The target is a DUF1161 domain-containing protein from Pseudomonadota: MKKVLFAAGLMALAGSTFAAAKDCETLKSEIDAKIQAKGASSYTLEIVDKGSVTDRQVVGTCDGGTKEIVYQRN

The starting antibody Fv, numbered sequentially along each chain, is: VH: QVQLVQSGAEVKKPGASVKVSCKASGYTFTSYAINWVRQAPGQGLEWMGLIIPNNGKTNYAQKLQGRVTMTTDTSTSTAYMELRSLRSDDTAVYYCAREDSDPGFAYWGQGTLVTVSS VL: DIQMTQSPSSLSASVGDRVTITCKASQNLIIGPGWYQQKPGKAPKRLIYSADNLASGVPSRFSGSGSGTEFTLTISNLQPEDFATYYCQQGRSNSSTFGQGTKLEIK

The predicted pose of the binder on its target:
Amino acid sequence: MKKVLFAAGLMALAGSTFAAAKDCETLKSEIDAKIQAKGASSYTLEIVDKGSVTDRQVVGTCDGGTKEIVYQRN
Amino acid sequence: QVQLVQSGAEVKKPGASVKVSCKASGYTFTSYAINWVRQAPGQGLEWMGLIIPNNGKTNYAQKLQGRVTMTTDTSTSTAYMELRSLRSDDTAVYYCAREDSDPGFAYWGQGTLVTVSS
Amino acid sequence: DIQMTQSPSSLSASVGDRVTITCKASQNLIIGPGWYQQKPGKAPKRLIYSADNLASGVPSRFSGSGSGTEFTLTISNLQPEDFATYYCQQGRSNSSTFGQGTKLEIK
């Protein structure tokens, strides 16, 4: 059974209808995968309002630069 | 196509102010922050700050706090950077810049030379 | 704030050479720096993001590597158009810090 047409249609709609900024949950997943691929084991990633956290390293920005992802070693 | 087009060169005296414009086109202006970066002659790049057009929130480099104001006009898709109390070491090319969906500044304005001379 | 220190400040090389430029961060970077090329009178151009990702439209002779506090930009098979100044940059949008630059000149 092939549902590929529906998935392709969804991707085309998401890509074709507006110039969307990168979603924070998507970016967080990508960053999480990259950190784990480098062998890191115990950390927390948190989506926060831009500039609201000053004591942690910023590892990404998302939602058009209105939010950021911060890293903390557990 | 994303474009950032800046206002022309300025010559100013110490103590004056300068306001540089950055007109954006080819994307939804309110969806992305605008960053400002300057470069003194023969020197490296210095990040000045950013503004988030959809809510007006700004973050400024600590060195410039109190002397810089960044604003936007969403009806014209234009960002502004104003630097006050100019000194000779503020002589630089001023750039506006924007990220794409990947980190870092994918799009840059052409630069605006501001010369501060006594 | 995280400071970025580049080395060397300048270097001379010939067309066809392989060159490396190093950037050291004052503290561990979880996601590594970007790299930019700048030619005289032009705005910077993004080459690499997040330490080792090639930006769209950038030739594959450019590559980035490193982790932690030490990162490198490598240019293989150096071309005439590669003679420029190179900057590393850490941060995303609210605490950006650039290295001081490395000028790559033709020998």
């Amino acid at each position: 059974m092939k549902k590929v047409l529906f998935a392709a249609g969804l991707m085309a709609l998401a890509g074709s209808t507006f110039a969307a900024a990168k979603d924070c949950e998507t970016l967080k997943s990508e960053i999480d995968a990259k950190i784990q691929a480098k062998g890191a084991s115990s950390y927390t990633l948190e989506i926060v309002d831009k500039g609201s956290v000053t004591d942690r390293q910023v590892v990404g920005t998302c939602d058009g630069g209105t939010k950021e992802i911060v890293y903390q070693r557990n | 196509q994303v474009q950032l087009v800046q206002s022309g060169a300025e010559v100013k005296k110490p103590g004056a102010s300068v306001k540089v414009s950055c007109k954006a086109s080819g994307y939804t202006f309110t969806s992305y922050a605008i960053n400002w970066v300057r470069q003194a002659p023969g020197q490296g790049l210095e990040w000045m700050g950013l503004i988030i057009p959809n809510n007006g929130k700004t973050n400024y480099a600590q060195k410039l706090q109190g002397r810089v104001t960044m604003t936007t006009d969403t009806s014209t898709s234009t960002a502004y950077m104003e630097l006050r109390s100019l000194r000779s070491d503020d002589t630089a090319v001023y750039y506006c810049a924007r990220e794409d969906s990947d980190p870092g500044f994918a799009y840059w304005g052409q630069g605006t030379l501001v010369t501060v001379s006594s | 704030d995280i400071q970025m220190t580049q080395s060397p400040s300048s270097l001379s090389a010939s067309v066809g050479d392989r060159v490396t430029i190093t950037c050291k961060a004052s503290q561990n970077l979880i996601i590594g720096p970007g790299w930019y090329q700048q030619k005289p009178g032009k705005a910077p151009k993004r080459l690499i993001y997040s330490a080792d990702n090639l930006a769209s439209g950038v030739p594959s002779r450019f590559s980035g590597s490193g982790s932690g506090t030490e990162f490198t930009l490598t240019i293989s098979n150096l071309q005439p158009e590669d003679f420029a100044t190179y900057y590393c940059q850490q941060g995303r949008s609210n605490s950006s810090t650039f290295g001081q630059g490395t000028k790559l000149e033709i020998k």

All structures here, and every verdict on whether binding rises, falls or holds, come from computation rather than measurement.

The first round combines heavy-chain S101I with light-chain L29Q+I30T. S101 grazes target K22 and L29 grazes target Q57, while I30, in CDR-L1, rests against target I35, Q57, V59 and Y71. Does predicted binding go up, down or stay flat? Down. No reliable pose emerges. Threonine may suit that largely hydrophobic patch poorly, but no single mutation can be blamed.

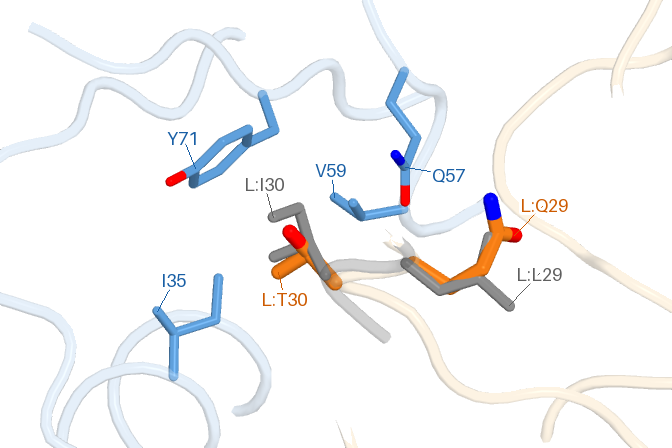
Light-chain I30T+L29Q overlaid on the earlier pose near target I35, Q57, V59 and Y71, with old side chains gray, new ones orange and target residues blue. Only one of the repeated predictions is pictured each time, with dashes for its possible hydrogen bonds; some don't hold up in repeat predictions, and the text doesn't count them.

Heavy-chain A33, in CDR-H1, shares a backbone hydrogen bond with target G64, and light-chain S93 skims target K50. Is modelled binding weaker or stronger with heavy-chain A33P+S101N and light-chain S93I? Neither. The pose is uncertain, leaving the individual effects unknown.

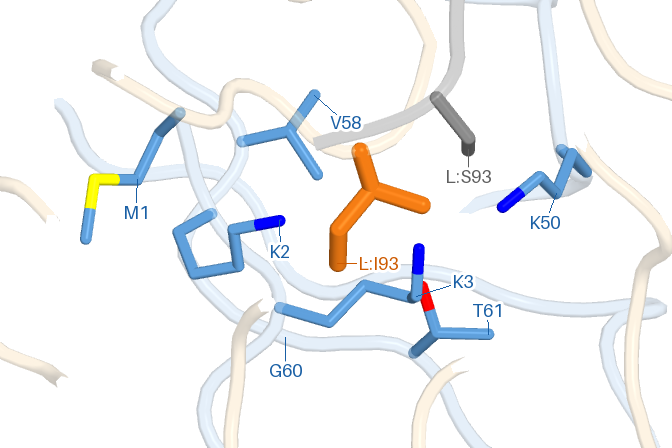
Light-chain S93I with target residues including K50, V58, G60 and T61.

Light-chain I31 leans on target K34 and V59. Does trimming it with I31A weaken predicted binding? No, it is about unchanged. The new contacts are unclear, but isoleucine's bulk seems dispensable here.

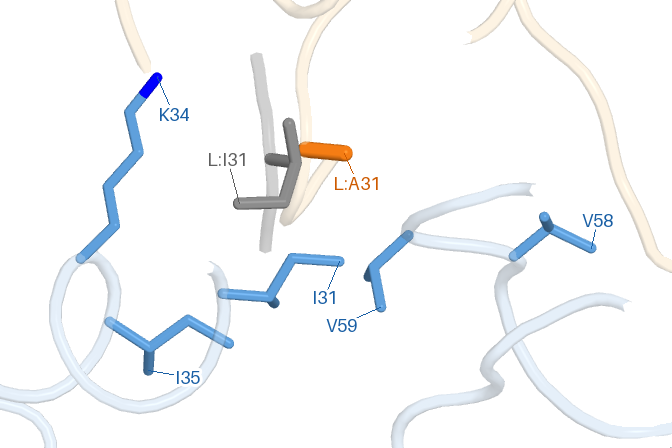
Light-chain I31A beside target I31, K34, I35, V58 and V59.

Light-chain D52, in CDR-L2, forms a salt bridge with target K34. Is the computed effect of D52S on affinity positive, negative or null? Negative. Though the pose is unsettled, losing the charge opposite a lysine is a plausible cause.

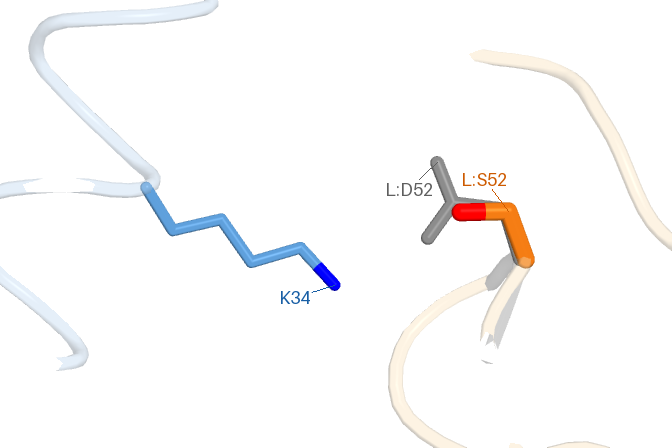
Light-chain D52S overlaid on the earlier pose near target K34.

Next comes heavy-chain A33R with light-chain D52N+S93E, replacing residues that meet target G64, K34 and K50, respectively. Up, down or flat for predicted binding? Down, with no dependable pose. Asparagine also removes the salt bridge's charge, and arginine may crowd the target loop, but these effects cannot be separated.

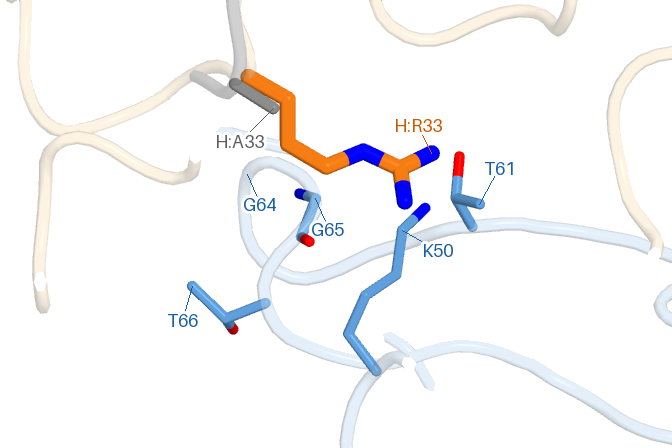
Heavy-chain A33R overlaid on the earlier pose near target K50, T61, G64, G65 and T66.

Light-chain R92, in CDR-L3, lies along the target strand at V58, V59 and G60. Should R92V bind more weakly or more strongly? Neither, the prediction says. Valine touches target T61 and hydrogen-bonds through its backbone to target K50, perhaps offsetting the lost packing.

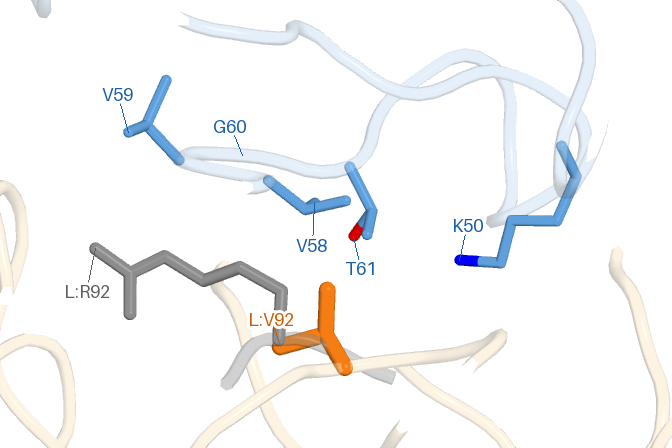
Light-chain R92V with target K50, V58, V59, G60 and T61.

Heavy-chain I52, in CDR-H2, sits against target K50 and T66. Does I52Q make a weaker binder? Yes, it is predicted to. The pose is doubtful, but a polar amide may pack less well against those residues' nonpolar parts.

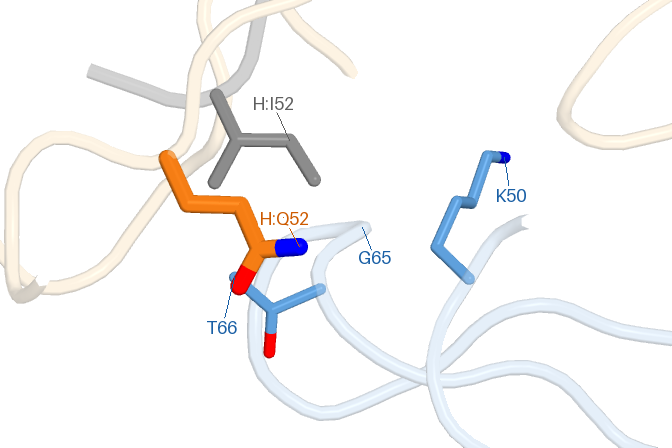
Heavy-chain I52Q near target K50, G65 and T66.

Heavy-chain E99, in CDR-H3, hydrogen-bonds to target T61. Is the modelled effect of E99G positive, negative or null? Negative. No trustworthy pose results; glycine has no side chain to make that bond and may loosen the loop.

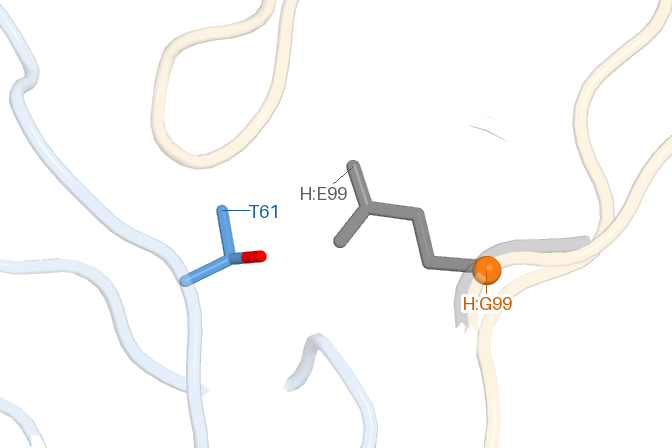
Heavy-chain E99G overlaid on the earlier pose near target T61.

Light-chain L29 only brushes target Q57. Does L29I send computed binding up, down or nowhere? It stays flat. Isoleucine is just as peripheral. Light-chain S93 gains a hydrogen bond to target E68 while light-chain I30 loses its packing against target Q57, possibly an even trade.

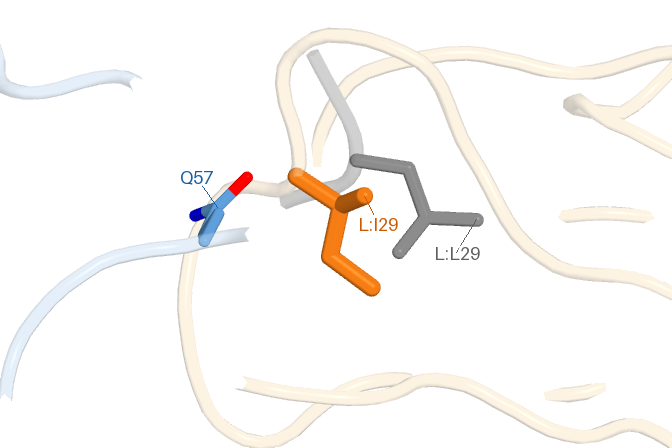
Light-chain L29I beside target Q57.

Light-chain N53, in CDR-L2, makes glancing contact with target K34. Is predicted binding weaker or stronger with N53K? Weaker. The pose is unresolved, but repulsion between the two lysines would fit.

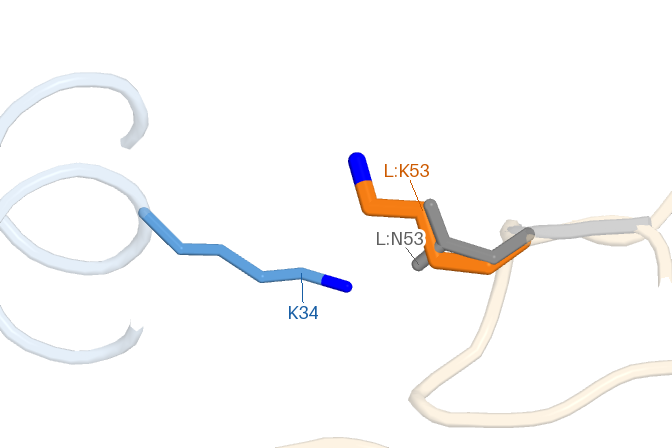
Light-chain N53K overlaid on the earlier pose near target K34.

Light-chain N28, in CDR-L1, hydrogen-bonds through its backbone to target Q57. Does N28G weaken modelled binding? No, it holds about steady. Glycine could keep a backbone bond, although the uncertain pose cannot confirm this.

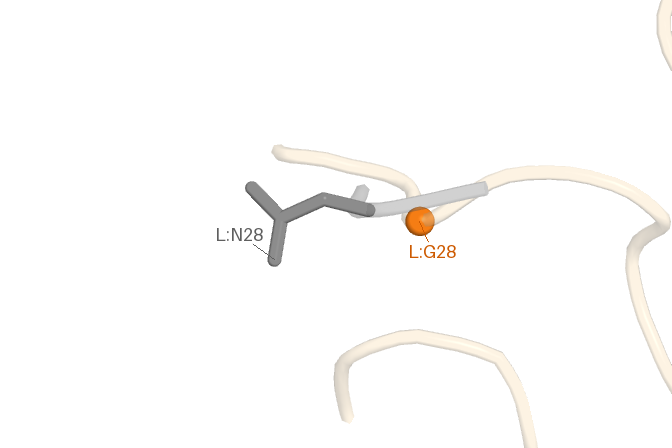
Light-chain N28G, with no target residue close enough to draw.

Now heavy-chain I52Q joins light-chain I30D+N94R. The isoleucines contact target K50 and T66 and the patch around target I35, respectively; N94 skims target G51. Is the expected effect on affinity positive, negative or null? Roughly null, although I52Q alone is unfavorable. Without a reliable pose, contacts cannot explain this, and neither isoleucine can be called indispensable.

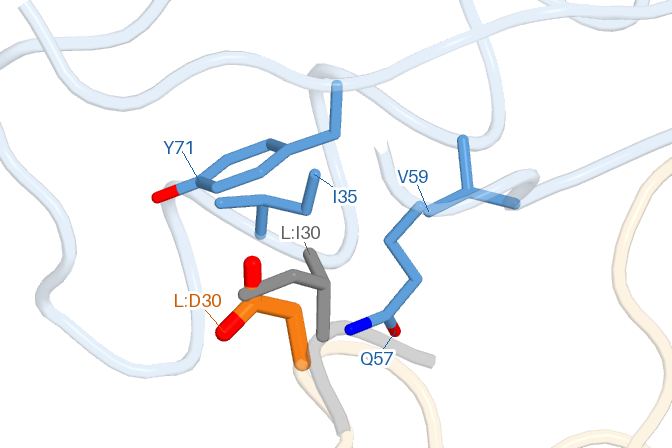
Light-chain I30D overlaid on the earlier pose near target I35, Q57, V59 and Y71.

Light-chain R92T again replaces the arginine lying along target V58 to G60. Up, down or flat for predicted binding? Flat. Threonine hardly reaches target T61, while heavy-chain Y32 picks up target A20 and the heavy-chain S101 backbone bonds to target K22. Arginine's length and charge appear optional.

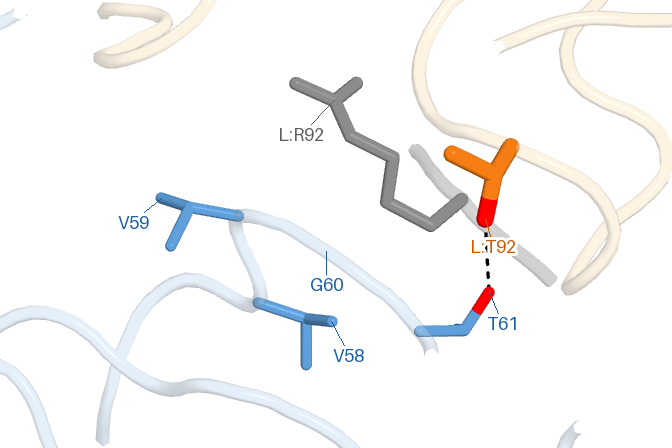
Light-chain R92T with target V58, V59, G60 and T61.

With nothing yet carried forward, heavy-chain A33P is tried alone, replacing the alanine whose backbone bonds to target G64. Is modelled binding weaker or stronger? Stronger, making this the best design so far. Proline gives up that bond but nestles against target G64 and G65; its compact, rigid ring plausibly suits a loop without side chains there. Heavy-chain Y32, N54 and S101 gain contacts with target A19, T66 and K22, respectively. Why the earlier combination containing A33P showed no gain is unclear.

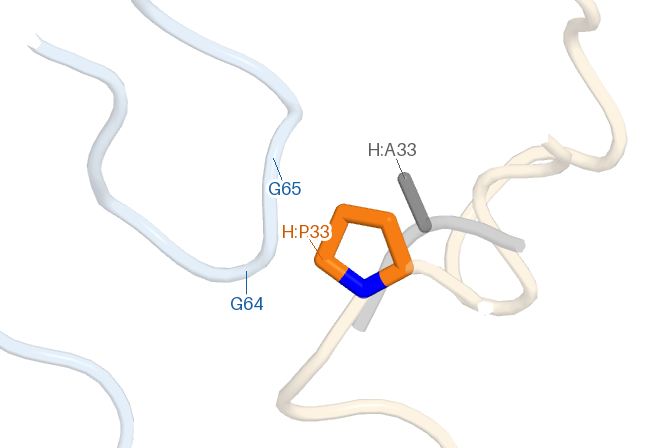
Heavy-chain A33P beside target G64 and G65.

Onto that design go heavy-chain E99Q+S101N and light-chain I31L. Here E99 has no stable contact, the S101 backbone bonds to target K22, and light-chain I31 touches target I31, K34 and V59. Do they weaken predicted binding? No, it is far stronger, and all three are kept.

Heavy-chain N101 meets target L27 and hydrogen-bonds to the target T61 backbone through both backbone and side chain, while heavy-chain Q99 only grazes that threonine. Light-chain L31 settles against target I35, K38 and V59. Heavy-chain D102 gains a salt bridge to target K34, light-chain R92 pairs backbones with target V58, and heavy-chain Y32 loses its hold on target A19 and A20. Closer pairing with the strand and better helix packing may explain the gain, but no mutation earns individual credit.

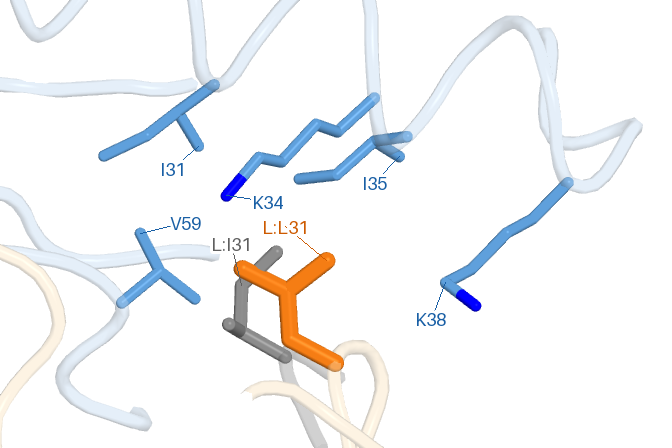
Light-chain I31L with target I31, K34, I35, K38 and V59.

Heavy-chain P103, in CDR-H3, lightly skirts target V58 to T61. Is the computed effect of P103N positive, negative or null? Positive, and it is kept. Asparagine hydrogen-bonds to target T61, which heavy-chain P33 now also touches. The polar amide probably suits that threonine, apparently outweighing the loss of heavy-chain D102's salt bridge.

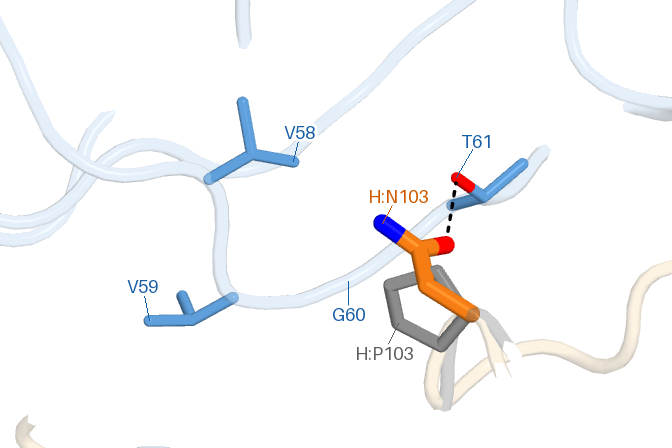
Heavy-chain P103N with target V58, V59, G60 and T61.

The best design overall carries heavy-chain A33P+E99Q+S101N+P103N and light-chain I31L, and is predicted to bind far better than the start, with a confidently modelled interface: VH: QVQLVQSGAEVKKPGASVKVSCKASGYTFTSYPINWVRQAPGQGLEWMGLIIPNNGKTNYAQKLQGRVTMTTDTSTSTAYMELRSLRSDDTAVYYCARQDNDNGFAYWGQGTLVTVSS VL: DIQMTQSPSSLSASVGDRVTITCKASQNLILGPGWYQQKPGKAPKRLIYSADNLASGVPSRFSGSGSGTEFTLTISNLQPEDFATYYCQQGRSNSSTFGQGTKLEIK

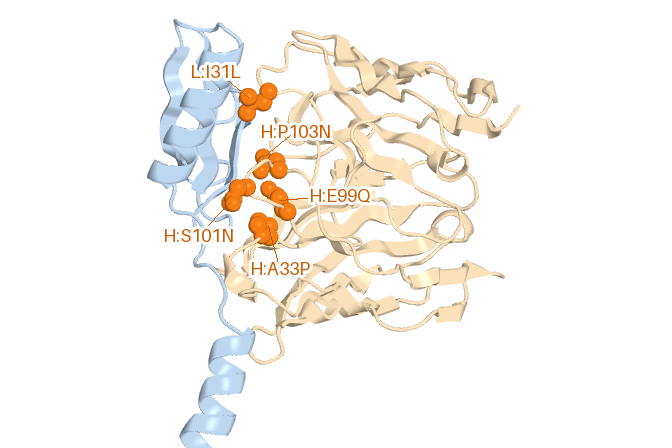
The final complex, with the target pale blue, the binder pale orange and mutated side chains as orange spheres.

What does this target want? The predictions favor neutral amides around target T61, where heavy-chain Q99, N101 and N103 all end up hydrogen-bonding, and a compact proline at heavy-chain 33 beside target G65. Hydrophobic light-chain I30 and L31 cover target I35, V59 and Y71, while heavy-chain L50 and I52 rest on target K50. Light-chain 52 favors an acid facing the helix lysines, pairing with target K34 initially and K38 finally. Light-chain 28 and 92 bond to the target strand through their backbones and tolerated other side chains in the starting design.

The predictions argue against neutralizing light-chain D52, placing lysine at light-chain 53, cutting heavy-chain 99 down to glycine, or introducing heavy-chain I52Q on its own.